Researcher: The target is [ribosomal protein bS18]-alanine N-acetyltransferase from Actinomycetes.

Target sequence: MRTLSDFDAPRCAELETQLFPGDDPWPTEAFREAFNQAHTIYIGEDDPETGTLIGYAGIAAMGPADAPEFEIHTIGVDPAYQRRGIGRRLMAELLRIADHYGAPIFLEVRTDNEPAITLYENLGFQRLGVRRNYYQPSGADAYTMKREAKPQP

Starting minibinder sequence: MSKNSKFTVKIDKEELLKNGKVSKVILTLDGKEYKLTSKEDDIRVLKLKGYYYITITSKKGEVFKIRLDSDGEPIRAFLIAQ

Computed backbone of the complex, before any changes:
Amino acid sequence: MRTLSDFDAPRCAELETQLFPGDDPWPTEAFREAFNQAHTIYIGEDDPETGTLIGYAGIAAMGPADAPEFEIHTIGVDPAYQRRGIGRRLMAELLRIADHYGAPIFLEVRTDNEPAITLYENLGFQRLGVRRNYYQPSGADAYTMKREAKPQP
Amino acid sequence: MSKNSKFTVKIDKEELLKNGKVSKVILTLDGKEYKLTSKEDDIRVLKLKGYYYITITSKKGEVFKIRLDSDGEPIRAFLIAQ
């Protein structure tokens, strides 16, 4: 697991296009801009044999400094490498960041993405509601999901 | 969970939606008004799936984040750092 930089933006955009057709996938410039945003962290996992980036995720701090919240900006796993625990490992790292601050974390997910929803529920996320026509131009709905803050030891 | 702060956001929506840029933001948070410009401050726009983020670092070092829907209507706004 490593922090992403501008070098990784084209590969992230390639994966975004494969994963989110019709949902306005991020182009290279969006990833570059995202990697330079204040109070955000983008991480990725490489294939250990090829060195190719095969998964990415990003998290942003939101809310007041004394009561932070986090939002997941994006998470994607190369379709050829899915169902190998990469998504769970990416999520675990994002949750560790939020838990360090004792903060809740939010995400949006397509209502028809059953594998992702199952993963998130197993990680402690609960459905809060539905945002209709959230993804464009597809018009797909999204669940908003929340994982509550964990008490800090 | 934090409660929704009372806020207003005034921007040129056509500039945002057409050009992906924002030159000026008039932001009110809990009764305090902030006038932020790309000339004086660092204003960055990020278009995501289903929404926009505007991140502003003022010349005083304040950091604001504004989430807007795909039509440019403000959803959330926060002062997140000093």

Modeller: Every structure and outcome here comes from prediction, and none from measurement.

Researcher: Does the candidate with L to Y at binder position 48 outperform the parent sequence at binding?

Modeller: No, it is predicted to underperform. The binder's loop residue L48 rests against the target's W26 and H73, and tyrosine leaves no reliable binding arrangement. The larger ring may fit poorly there, so leucine stays.

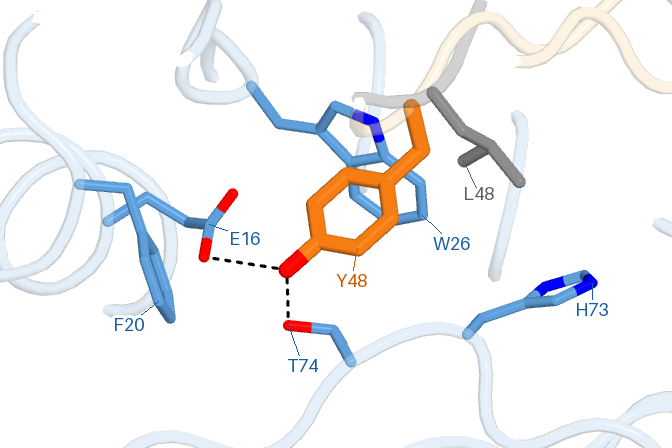
L to Y at binder position 48, with the old side chain gray, the new one orange and target residues, including W26 and H73, blue. Only one of the repeated predictions is pictured each time, with dashes for its possible hydrogen bonds; the discussion ignores those that don't recur across predictions.

Researcher: With F to D at position 78, does the binder still hold onto the target as well as before?

Modeller: Yes, about as well in the prediction. F78, on strand 7, covers the target's M62, G63 and P64. Aspartate touches only G63 but hydrogen-bonds to its backbone, while binder K65 gains a hydrogen bond to target T40. These bonds may offset the lost packing. Without a gain, the parent sequence stands.

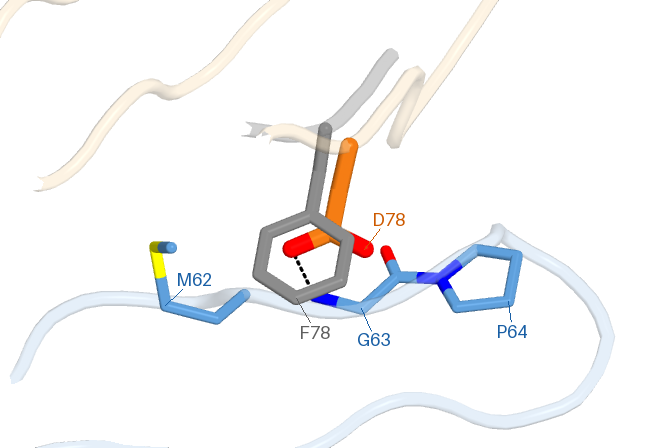
F to D at position 78, beside target M62, G63 and P64.

Researcher: Do K to G at position 47 and F to R at position 78 confer improved recognition of the target?

Modeller: No, predicted recognition worsens, and the pair is dropped. It removes the strand 4 lysine that forms a salt bridge with target D24, along with the ring beside target M62. The candidate's placement is uncertain, and neither mutation can be blamed alone.

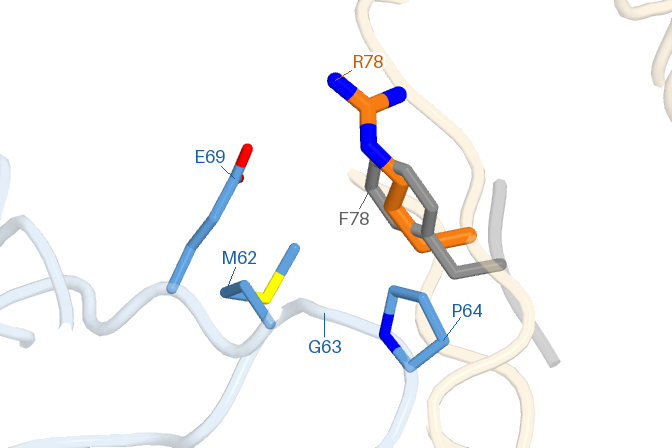
F to R at position 78, near target M62, G63, P64 and E69.

Researcher: Does Y to F at position 53 outperform the parent sequence?

Modeller: No, they are predicted to perform alike, so tyrosine stays. Y53, on strand 5, lies against target M62 and H73 and hydrogen-bonds to E71. Phenylalanine loses that bond, keeps the packing and also reaches target A60, suggesting that the hydroxyl contributes little.

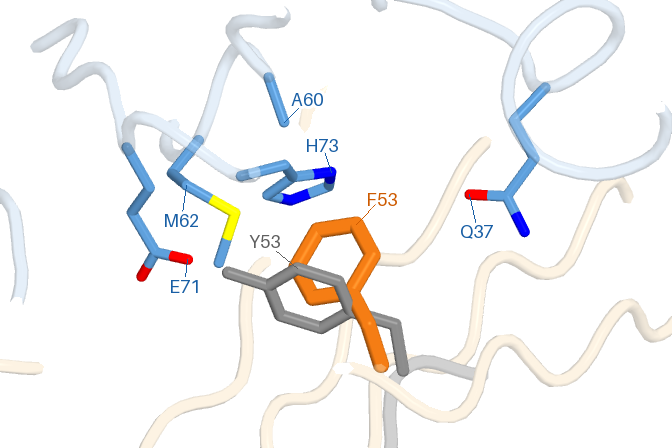
Y to F at position 53, among target A60, M62, E71 and H73.

Researcher: With L to Y at position 48 and I to H at position 80, does the binder hold on as well?

Modeller: No, it is expected to hold on far less well, and neither mutation is kept. In the parent sequence, L48 meets target W26 and H73, and I80, on strand 7, meets target H39 and G63. No dependable complex emerges for the candidate. The loss exceeds that with tyrosine alone, so histidine probably adds harm.

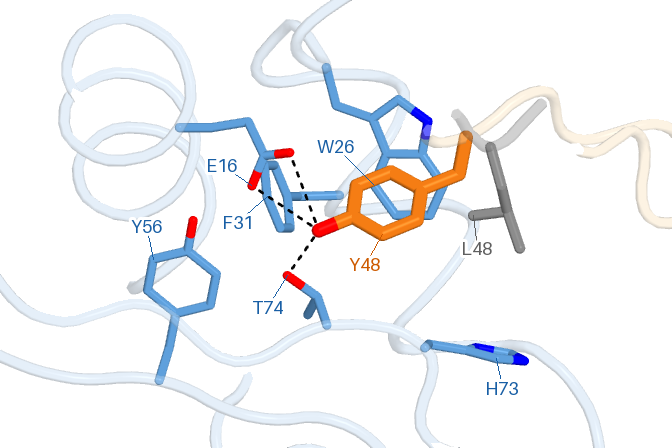
L to Y at position 48, near target W26, F31, Y56 and H73.

Researcher: Does R to Y at position 67 improve recognition?

Modeller: No, modelled recognition worsens. R67, on strand 6, forms salt bridges with target E71 and E108, despite the target's positive R131 nearby. Tyrosine's contacts are uncertain, but a neutral ring cannot replace that charge pairing. Arginine stays.

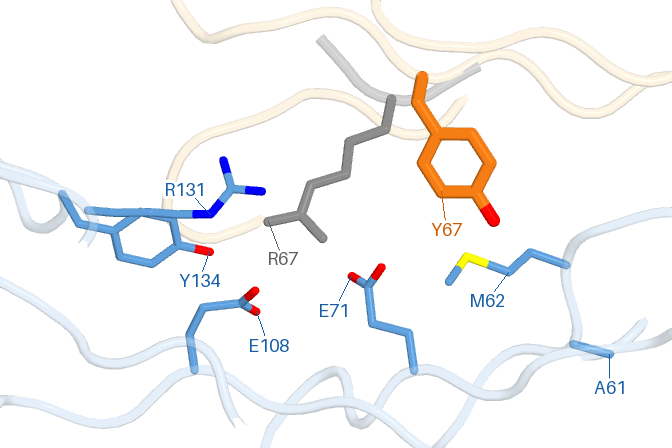
R to Y at position 67, beside target E71, E108 and R131.

Researcher: Does Y to I at position 53 outperform the parent sequence?

Modeller: Yes, by a large predicted margin, and it is carried forward. Isoleucine keeps the contact with target M62 but gives up H73 and the hydrogen bond to E71. Binder Y51 now touches and hydrogen-bonds to that glutamate, and binder K65 bonds to target T40. Since removing only the hydroxyl changes little, the gain may come from a smaller, branched side chain letting its neighbours settle.

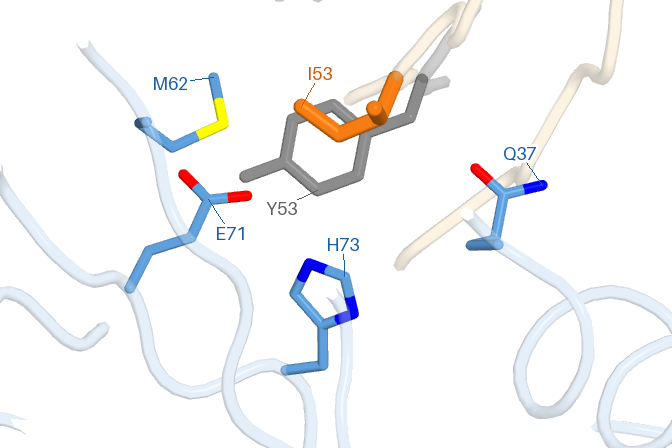
Y to I at position 53, among target Q37, M62, E71 and H73.

Researcher: With K to I at position 65, does the new parent sequence hold on as well as before?

Modeller: No, its predicted hold is far weaker, with no trustworthy placement. From strand 6, K65 hydrogen-bonds to target T40 and the backbone of A38, H39 and A61, while leaning on M62. Isoleucine's side chain cannot make such bonds, which probably explains the loss. Lysine stays.

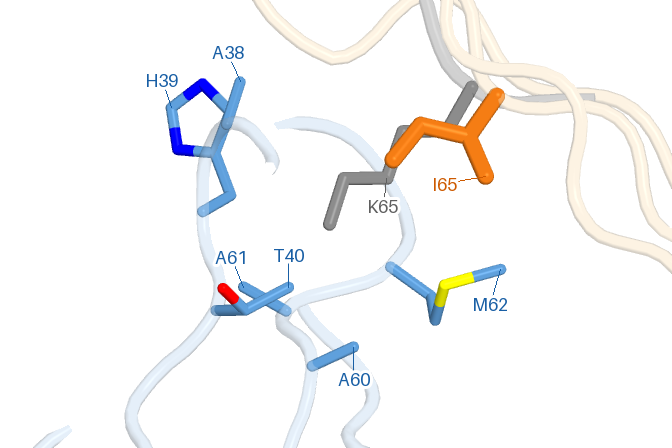
K to I at position 65, near target A38, H39, T40 and A61.

Researcher: Does Y to H at position 51 confer improved recognition?

Modeller: Yes, predicted recognition improves, and histidine joins the parent sequence. This loop residue no longer packs against target E71, but keeps its hydrogen bond there and adds one to target Y134. The compact polar ring may link them better, although binder K49 and K65 lose hydrogen bonds to target Y134 and H39, respectively.

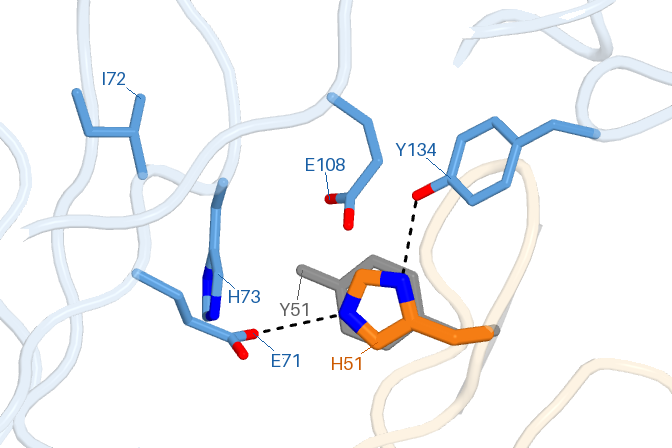
Y to H at position 51, beside target E71 and Y134.

Researcher: Does the candidate with K to F at position 47 and K to I at position 49 outperform the parent sequence?

Modeller: No, it is predicted to underperform badly and cannot be placed with confidence. Binder K47 pairs with target D24, while K49, in the following loop, pairs with target E16 and touches F20, D23 and Y135. Hydrophobic replacements probably suit this acidic patch poorly, though their separate effects are unknown. Both lysines stay.

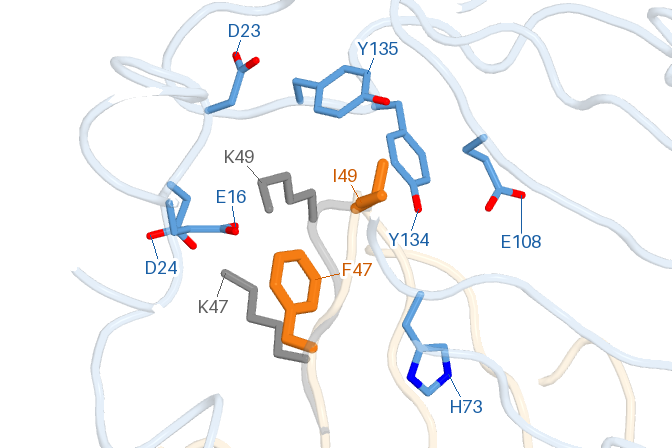
K to F at position 47 and K to I at position 49, overlaid on the parent sequence's pose near target E16, D23 and D24.

Researcher: With I to Q at position 80, does the binder still hold on as well?

Modeller: No, its computed hold is far weaker, so isoleucine stays. Glutamine keeps the contact with target H39, adds M62 and hydrogen-bonds to the backbone of A61 and G63. Other contacts shift both ways: binder A81 gains target G63 and P64, while binder I53 loses target M62. The contacts do not readily explain so large a drop.

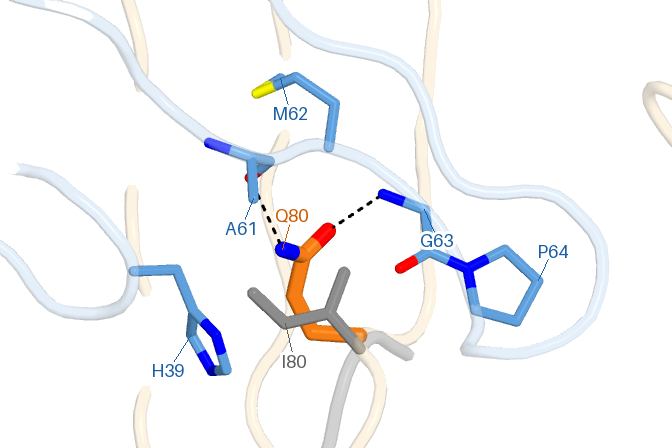
I to Q at position 80, among target H39, A61, M62 and G63.

Researcher: Do R to S at position 44 and L to F at position 46 improve recognition?

Modeller: No, recognition is predicted to worsen, and both strand 4 mutations are dropped. Serine loses arginine's contact with target N36 and only grazes Q37. Phenylalanine keeps target W26 and A34 but trades Q37 for A30 and E33. Hydrogen bonds from binder K47 to target W26 and binder H51 to target E71 disappear, so together the mutations may unseat their surroundings.

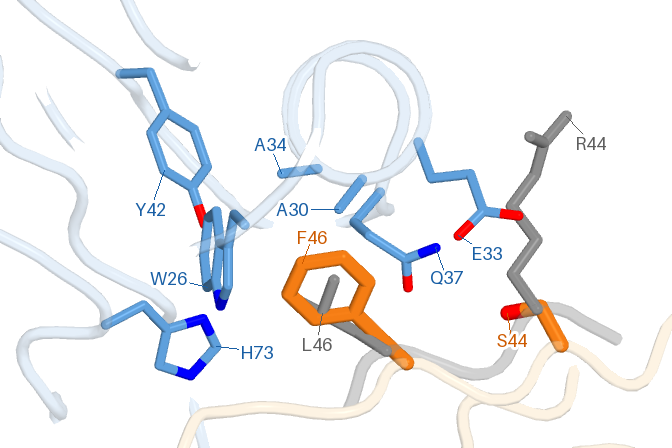
R to S at position 44 and L to F at position 46, near target W26, E33, A34 and Q37.

Researcher: Does L to Y at position 48 outperform the parent sequence now that it carries H51 and I53?

Modeller: No, it again underperforms in the prediction. Tyrosine retains target W26 and H73 and even hydrogen-bonds to the latter, but binder H51 loses its bond to target E71, and binder K65 loses target M62. Accommodating the ring seems to cost contacts elsewhere, and leucine stays.

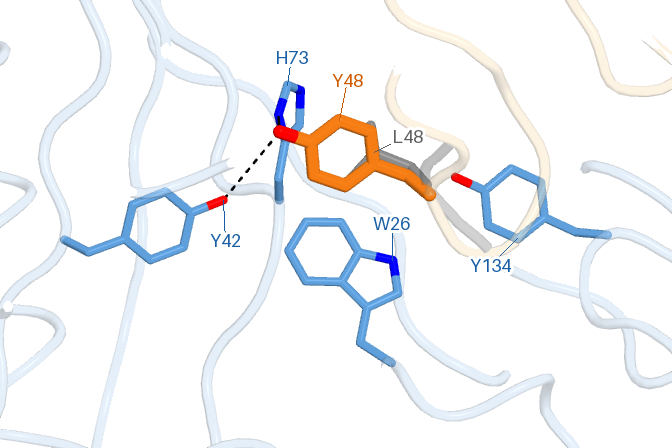
L to Y at position 48, beside target W26, Y42, H73 and Y134.

Researcher: With S to K at position 70 and I to E at position 75, does the binder hold on as well?

Modeller: Yes, and even better by prediction, so both are carried forward. Loop residue S70 has no steady partner, whereas lysine reaches target N133. On strand 7, I75 only brushes target R131, whereas glutamate forms a salt bridge with it. Binder H51 also gains packing against target Y134. The charge pair plausibly helps, but neither mutation is assessed alone.

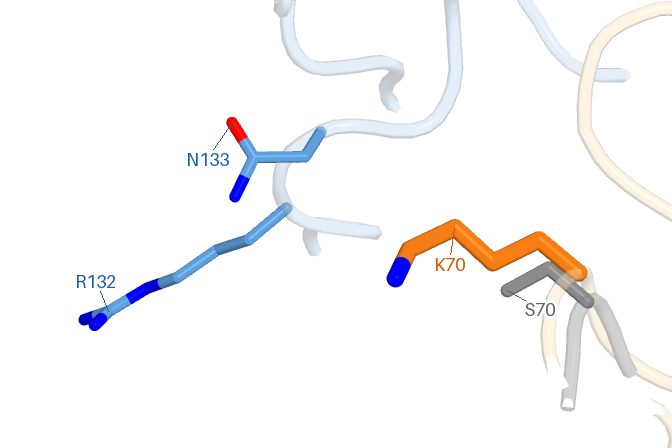
S to K at position 70, beside target R132 and N133.

Researcher: Do F to I at position 78 and L to Q at position 79 improve recognition?

Modeller: No, predicted recognition is essentially unaffected, and the parent sequence stands. Isoleucine keeps target M62 and G63 but loses E69, while either residue at position 79 merely skims target P64. New hydrogen bonds from binder K65 and R76 to the target's backbone may balance the lost packing.

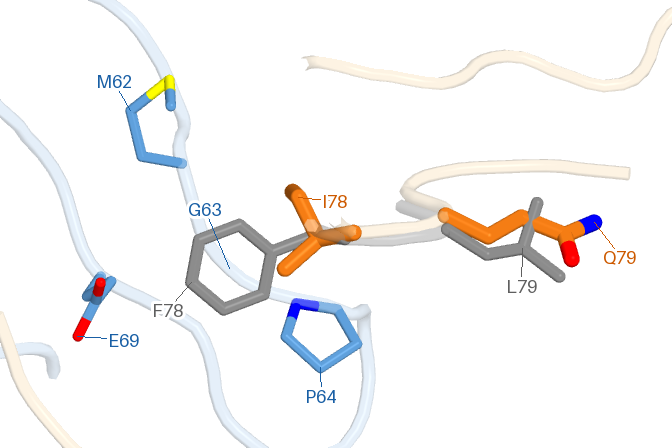
F to I at position 78 and L to Q at position 79, near target M62, G63, P64 and E69.

Researcher: Does R to M at position 67 outperform the parent sequence?

Modeller: No, it is predicted to underperform, so arginine stays. Methionine loses the salt bridges to target E71 and E108 and makes only glancing contacts. As with tyrosine, this suggests that attraction to the glutamates outweighs repulsion from target R131.

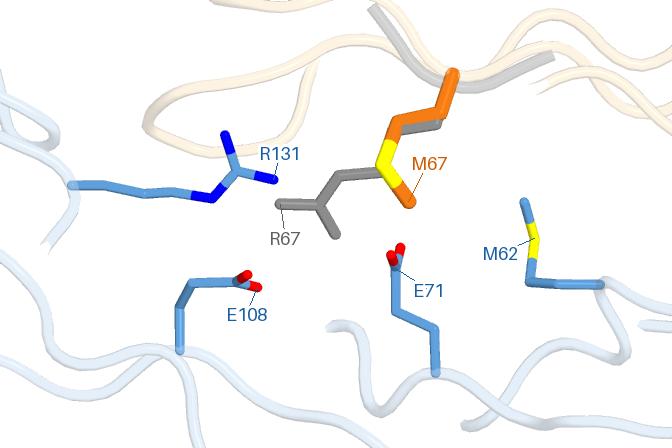
R to M at position 67, among target M62, E71, E108 and R131.

Researcher: Which design is best overall?

Modeller: The one combining Y to H at position 51, Y to I at position 53, S to K at position 70 and I to E at position 75. It is predicted to bind far better than the start, with a confidently modelled interface.

Its sequence is: MSKNSKFTVKIDKEELLKNGKVSKVILTLDGKEYKLTSKEDDIRVLKLKGHYIITITSKKGEVFKIRLDKDGEPERAFLIAQ

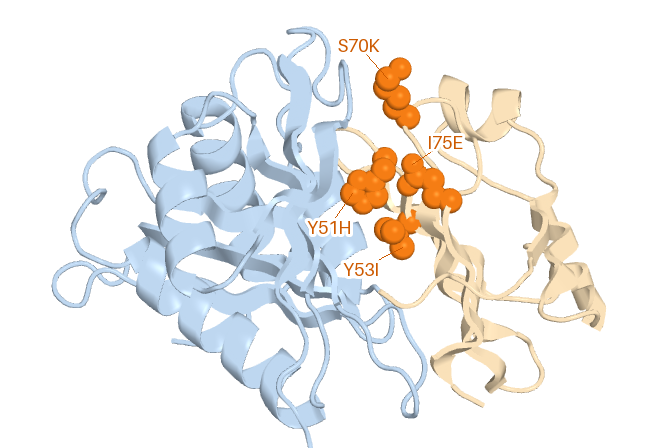
The whole final complex, with the target pale blue, the binder pale orange and side chains that differ from the start as orange spheres.

Researcher: What does this target want from a binder?

Modeller: The predictions favor positive binder residues facing the target's acids: K47 at D24, K49 at E16, and R67 at E71 and E108. They also favor the binder's K65 for hydrogen bonding around target T40, and H51 for linking target E71 and Y134. Binder K70 and E75 help as a pair beside target N133 and R131.

For packing, they favor aliphatic binder side chains: L46 and L48 against target W26, I53 against target M62, and I80 against target H39. Position 78 is more tolerant. They argue against tyrosine at 48, aromatic bulk at 53, polar replacements at 80, and uncharged replacements at 65, at 67, or at 47 and 49 together.